Researcher: The surface this antibody Fv covers on its target, a YuzB family protein from Aquibacillus, includes a methionine-bearing helix, a cysteine-rich loop and several acidic side chains.

The target is: MGILSKLLGKNGPKKIECCETNLMMFYSDEDLDNFEDFADEHGLEIKEMECLDNCEECPLSPYAVFDKQKIFADSPEEVLTKIKDIITKEQTT

The starting Fv, with each chain numbered sequentially, is: VH: QVQLQQSGAELARPGASVKLSCKATGYTFTGYEMQWVKQRPGQGMEWIGAINPATGSARYTQKFKGKATLTADKSSSTAFMQLRSLASEDSAVYYCARILIRGDRVLFDYWGQGTTLTVSS VL: QAVVTQESALTTSPGETVTLTCRSSTGAITARHFANWVQEKPDHLFTGLIGGTSYRAPGVPARFSGSLIGDKAALTITGAQTEDEAIYFCALYYRANTVFGGGTKLTVL

What holds them together?

Modeller: All structures and outcomes here are inferred from computer prediction, not measured. Both CDR3 loops gather around the target's T21, M24 and M25. CDR-H2 reaches its F26, L60, S61 and D74, while light-chain arginines pair with its E20 and D29. This design is our first reference.

Researcher: Where does heavy-chain N52R/S57T with light-chain Y93W/Y94P land relative to it?

Modeller: Below it in predicted binding, with no reliable placement on the target. In the reference, heavy-chain N52 hydrogen-bonds to the target's L60 backbone and S61, and light-chain Y93 rests on target M25. Larger replacements may not fit, but no single substitution can be blamed.

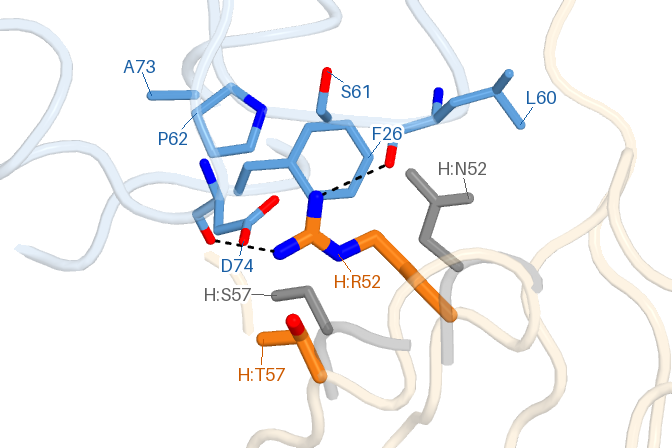
Heavy-chain N52R/S57T near target L60, S61 and D74, with old side chains gray, new ones orange and target residues blue. The close-ups each come from a single predicted structure, whose polar contacts are dashed; the discussion ignores those that don't recur across predictions.

Researcher: Is it true that heavy-chain G31P/Y32R/R102K with light-chain F34L would leave binding unaffected?

Modeller: No, predicted binding drops. Heavy-chain R32 gains a salt bridge to target E57, and K102 lies against target E56 and E57. However, light-chain L34 lacks the phenylalanine's contact with target T21, and heavy-chain N52 loses its hydrogen bond to target L60. Those losses may outweigh the charge pairing.

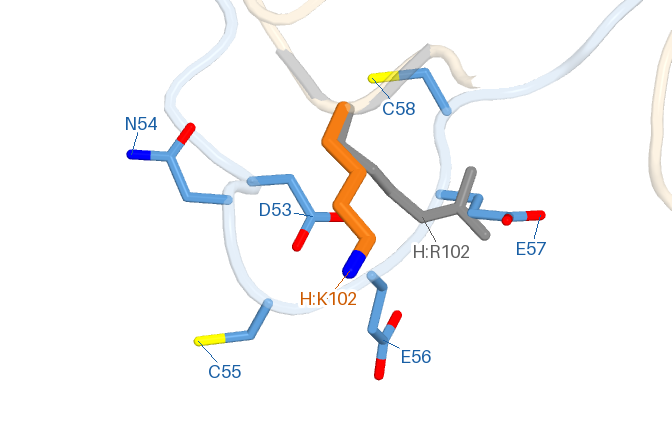
Heavy-chain R102K beside target C55, E56, E57 and C58.

Researcher: In what direction, if any, would heavy-chain G31F with light-chain R32S move binding?

Modeller: Downward, by prediction, and the docking becomes uncertain. Serine cannot keep the arginine's salt bridge to target E20, and phenylalanine adds bulk where glycine only grazes target L60. Either could contribute.

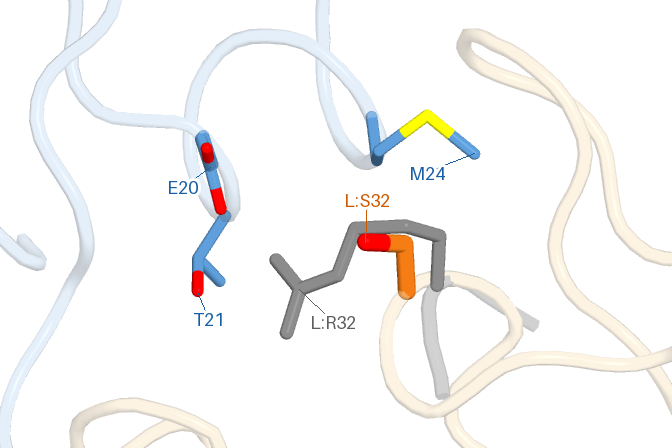
Light-chain R32S near target E20, T21 and M24.

Researcher: Say whether heavy-chain N52E/I101Y hurts or helps.

Modeller: It hurts predicted binding badly, leaving no trustworthy pose. Glutamate cannot donate a hydrogen bond to the target's L60 backbone as asparagine can, and it brings negative charge to an acidic surface. Tyrosine may also be too large where isoleucine meets target M25.

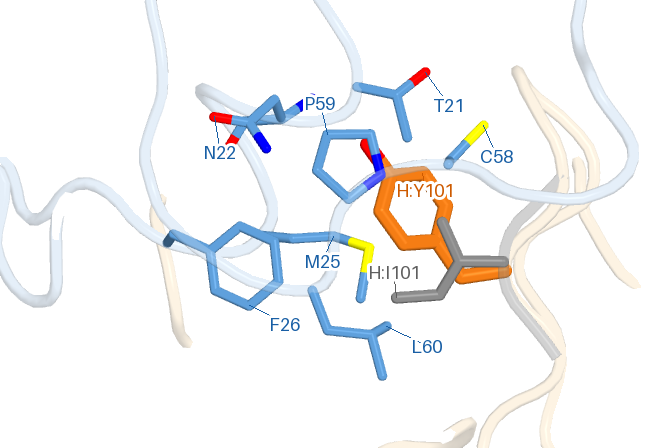
Heavy-chain I101Y near target M25, F26, P59 and L60.

Researcher: Would light-chain R32L be a gain or a loss?

Modeller: Neither, as modelled, so the reference stays. The salt bridge to target E20 gives way to packing on target E20 and M24. Nonpolar contact apparently compensates, so this charge pair seems dispensable here.

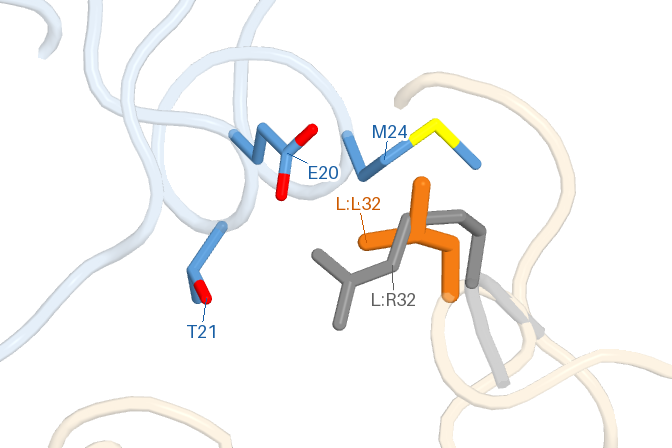
Light-chain R32L beside target E20, T21 and M24.

Researcher: Where does heavy-chain S57L with light-chain R32Y/F34Y/R95W land?

Modeller: Below the reference in the predictions, without a dependable binding mode. Light-chain R95 normally lies along target M24, S28, D29 and L32, forming a salt bridge with D29. Tryptophan has neither its charge nor its flexibility, though the other substitutions could matter as much.

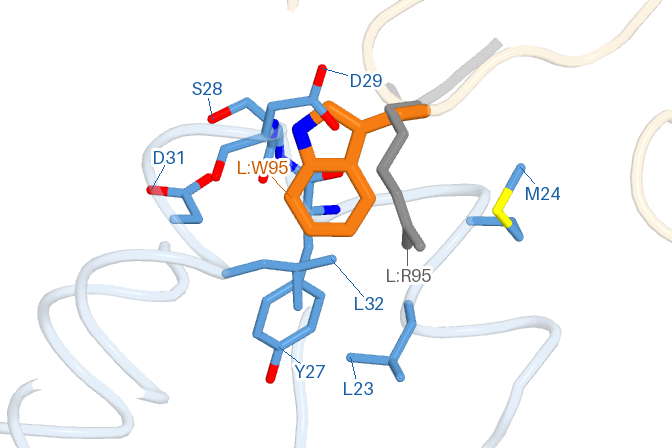
Light-chain R95W, laid onto the reference pose, near target M24, S28, D29 and L32.

Researcher: Would heavy-chain S57A/R102Y leave binding unchanged?

Modeller: No, predicted binding rises, and this becomes the reference. Alanine still touches target D74 but gives up serine's hydrogen bond to its backbone. Tyrosine, like the arginine before it, only brushes the target's cysteine-rich loop. Light-chain R95 gains a backbone hydrogen bond to target M24, suggesting better seating, but the substituted residues' own contacts don't explain the gain.

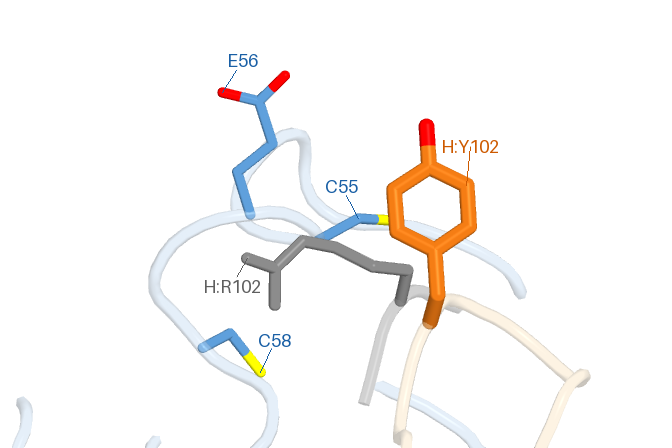
Heavy-chain R102Y near target C55, E56 and C58.

Researcher: Which way would heavy-chain Y32S/Y102W with light-chain F34W/A96W move binding?

Modeller: Sharply downward in the predictions, with no convincing complex. Light-chain A96 sits against target F26 and Y27, its backbone bonded to that of target M24. So close an approach probably leaves little room for tryptophan, although that substitution isn't isolated.

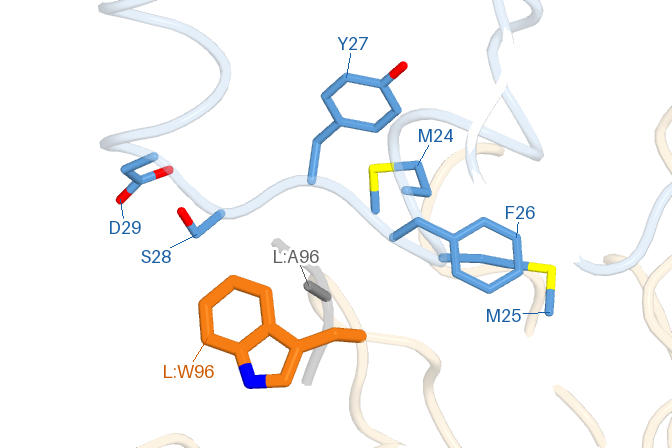
Light-chain A96W near target M24, F26 and Y27.

Researcher: Does light-chain Y93V hurt or help?

Modeller: It helps predicted binding and is carried forward. Tyrosine presses on target M25, whereas valine scarcely reaches it. Light-chain A96 picks up target S28, while R95 loses some packing on target S28 and D29. Perhaps the smaller side chain lets CDR-L3 settle more comfortably.

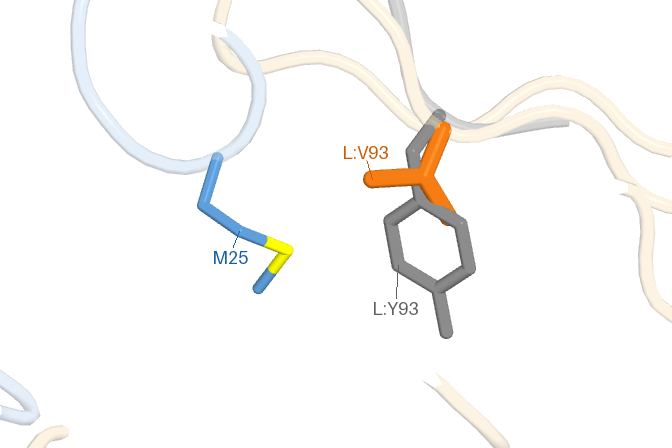
Light-chain Y93V beside target M25.

Researcher: Is heavy-chain A54G a gain or a loss?

Modeller: Neither is predicted, and alanine stays. Light-chain R95 regains contact with target S28, but neither residue at heavy-chain position 54 steadily touches the target, so the methyl group probably matters little.

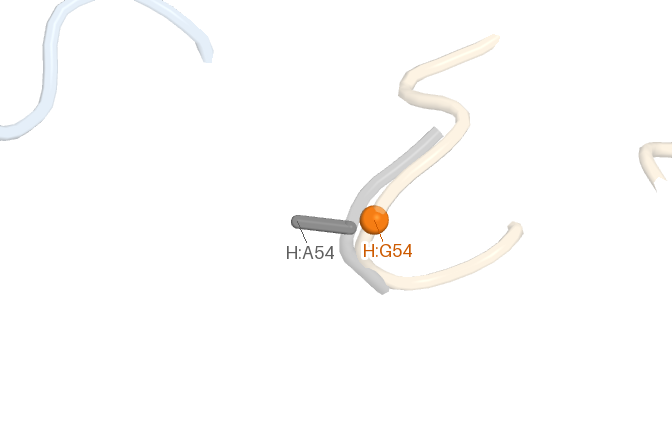
Heavy-chain A54G, with no target residue close enough to draw.

Researcher: Where does heavy-chain G31S/I99F/D104P with light-chain F34G land?

Modeller: Above the reference in predicted binding, so it takes over. Heavy-chain P104 removes a negative charge near target D53 and packs on target C51 and L52. F99 meets target M25 more fully than isoleucine does, while S31 still just skims target L60.

Light-chain G34 gives up the ring's packing on target T21 and M24, and other light-chain contacts with M24 loosen. Yet light-chain V93 now reaches target M24, heavy-chain R59 packs on target M25, and heavy-chain I101 gains target L60. Less repulsion and better nonpolar fit are plausible causes, but the credit belongs to the set.

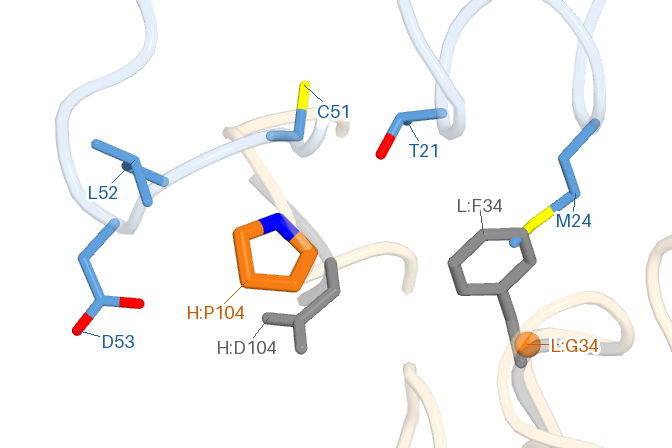
Heavy-chain D104P and light-chain F34G near target T21, M24, C51, L52 and D53.

Researcher: Is it true that heavy-chain V106P with light-chain G34V makes no difference?

Modeller: No, predicted binding falls steeply. Proline contacts target T21 instead of M25, and the new valine rests on target M24. Heavy-chain R59 and I101 lose their added packing, and light-chain R32 loses its salt bridge to target E20. A stiffer CDR-H3 or added bulk may shift the whole fit.

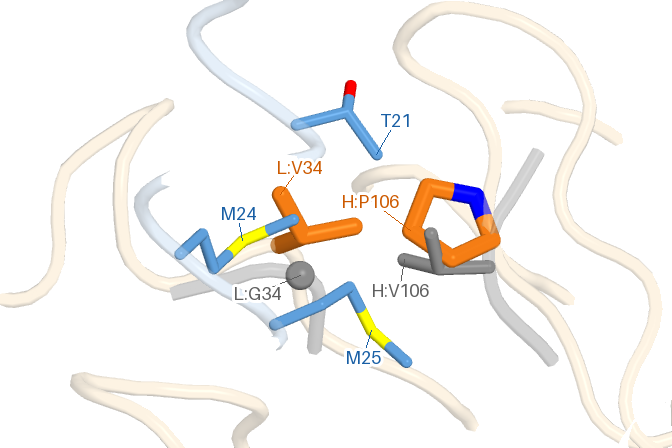
Heavy-chain V106P and light-chain G34V near target T21, M24 and M25.

Researcher: In what direction would heavy-chain G103E with light-chain V93L take binding?

Modeller: Downward, as computed. Glutamate touches target T21 but loses glycine's backbone hydrogen bond to it. Leucine keeps target M24 but not M25, and light-chain R95 loses its backbone bond to target M24. Both positions may prefer smaller residues.

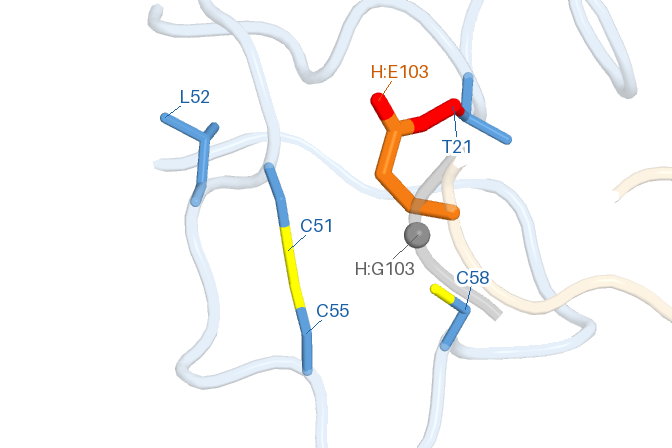
Heavy-chain G103E near target T21, C51, L52 and C58.

Researcher: Say whether heavy-chain P104K helps or hurts.

Modeller: Neither, in the predictions, so proline remains. Lysine trades packing on target C51 and L52 for a salt bridge to target E50. Both avoid placing an acid near target D53, which may matter more than either contact.

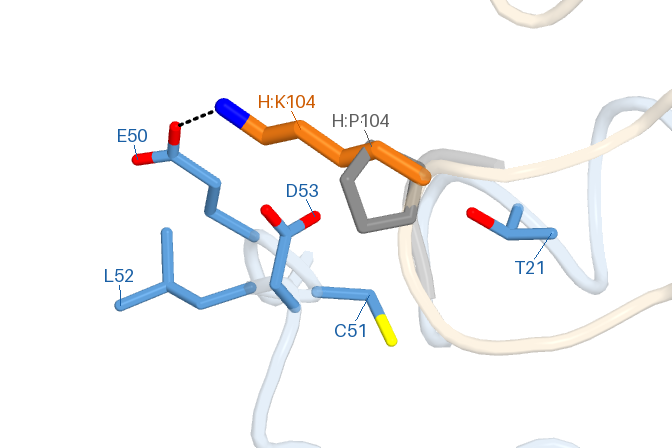
Heavy-chain P104K near target E50, C51, L52 and D53.

Researcher: Would heavy-chain F99M/G103I be a gain or a loss?

Modeller: A predicted loss. Methionine still packs on target M25, though light-chain V93 no longer does. Isoleucine touches target C19, T21 and C58, but the backbone hydrogen bond to T21 disappears again. That recurring loss suggests glycine permits a useful loop shape, although neither replacement appears alone.

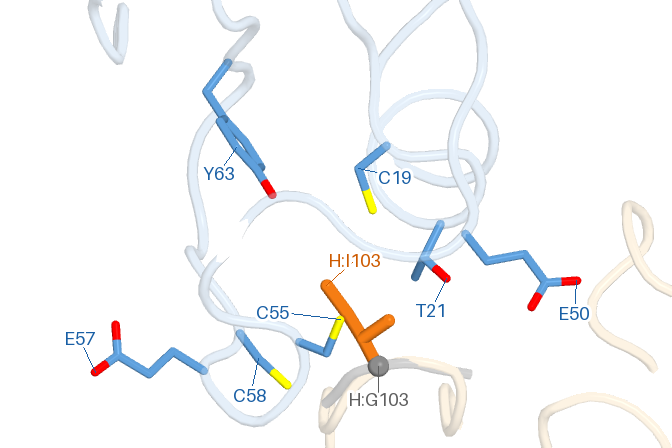
Heavy-chain G103I among target C19, T21 and C58.

Researcher: Where does heavy-chain P53Y/R59P/F99Y with light-chain R32L land?

Modeller: Far below the reference in predicted binding, with no credible pose. Proline cannot reproduce heavy-chain R59's hydrogen bond to the target's M25 backbone, and the tyrosines may crowd target L60 and M25. Light-chain R32L is neutral alone in the starting design, but that arginine now pairs with both target E20 and E48, so leucine might cost more here.

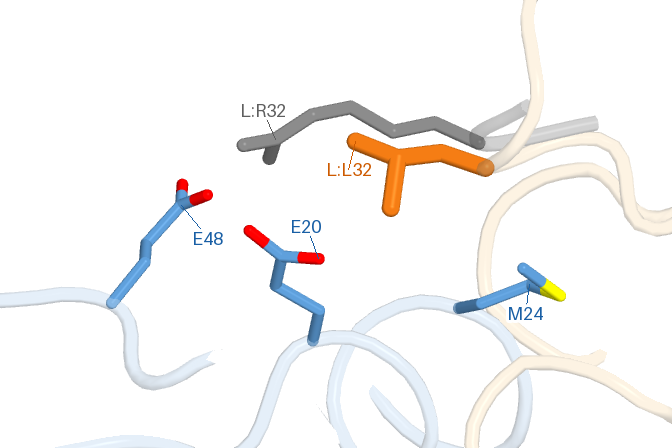
Light-chain R32L, laid onto the reference pose, near target E20, M24 and E48.

Researcher: Which design comes out best overall?

Modeller: The one carrying heavy-chain G31S/S57A/I99F/R102Y/D104P and light-chain F34G/Y93V. Its predicted binding is far better than the starting design's, with moderate confidence in the interface.

Its sequence is: VH: QVQLQQSGAELARPGASVKLSCKATGYTFTSYEMQWVKQRPGQGMEWIGAINPATGAARYTQKFKGKATLTADKSSSTAFMQLRSLASEDSAVYYCARFLIYGPRVLFDYWGQGTTLTVSS VL: QAVVTQESALTTSPGETVTLTCRSSTGAITARHGANWVQEKPDHLFTGLIGGTSYRAPGVPARFSGSLIGDKAALTITGAQTEDEAIYFCALVYRANTVFGGGTKLTVL

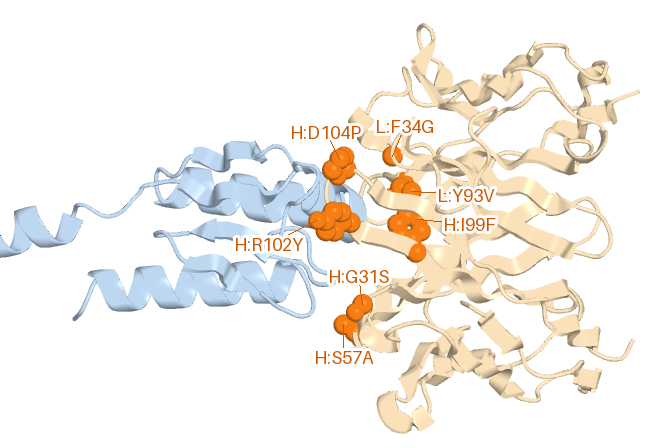
The whole final complex, with the target pale blue, the binder pale orange and side chains that differ from the start as orange spheres.

Researcher: What does this target want from a binder?

Modeller: The predictions favor nonpolar packing around target M24 and M25, supplied by heavy-chain F99, I101 and V106 and a compact light-chain V93. They also favor hydrogen bonds from heavy-chain N52 to target L60 and S61, heavy-chain R59 to target M25, heavy-chain G103 to target T21, and the light-chain R95 and A96 backbones to target M24.

Positive charge suits the acidic rim, where light-chain R95 meets target D29, light-chain R32 meets target E20 and E48, and heavy-chain R105 meets target D53. Packing can sometimes replace a salt bridge, and proline or lysine serves at heavy-chain position 104.

The predictions point away from acids facing the target's acids, side chains at heavy-chain position 103, proline at heavy-chain 59 or 106, and bulk at light-chain 34, 93 and 96. Most of those cautions come from combined substitutions, so each remains tentative.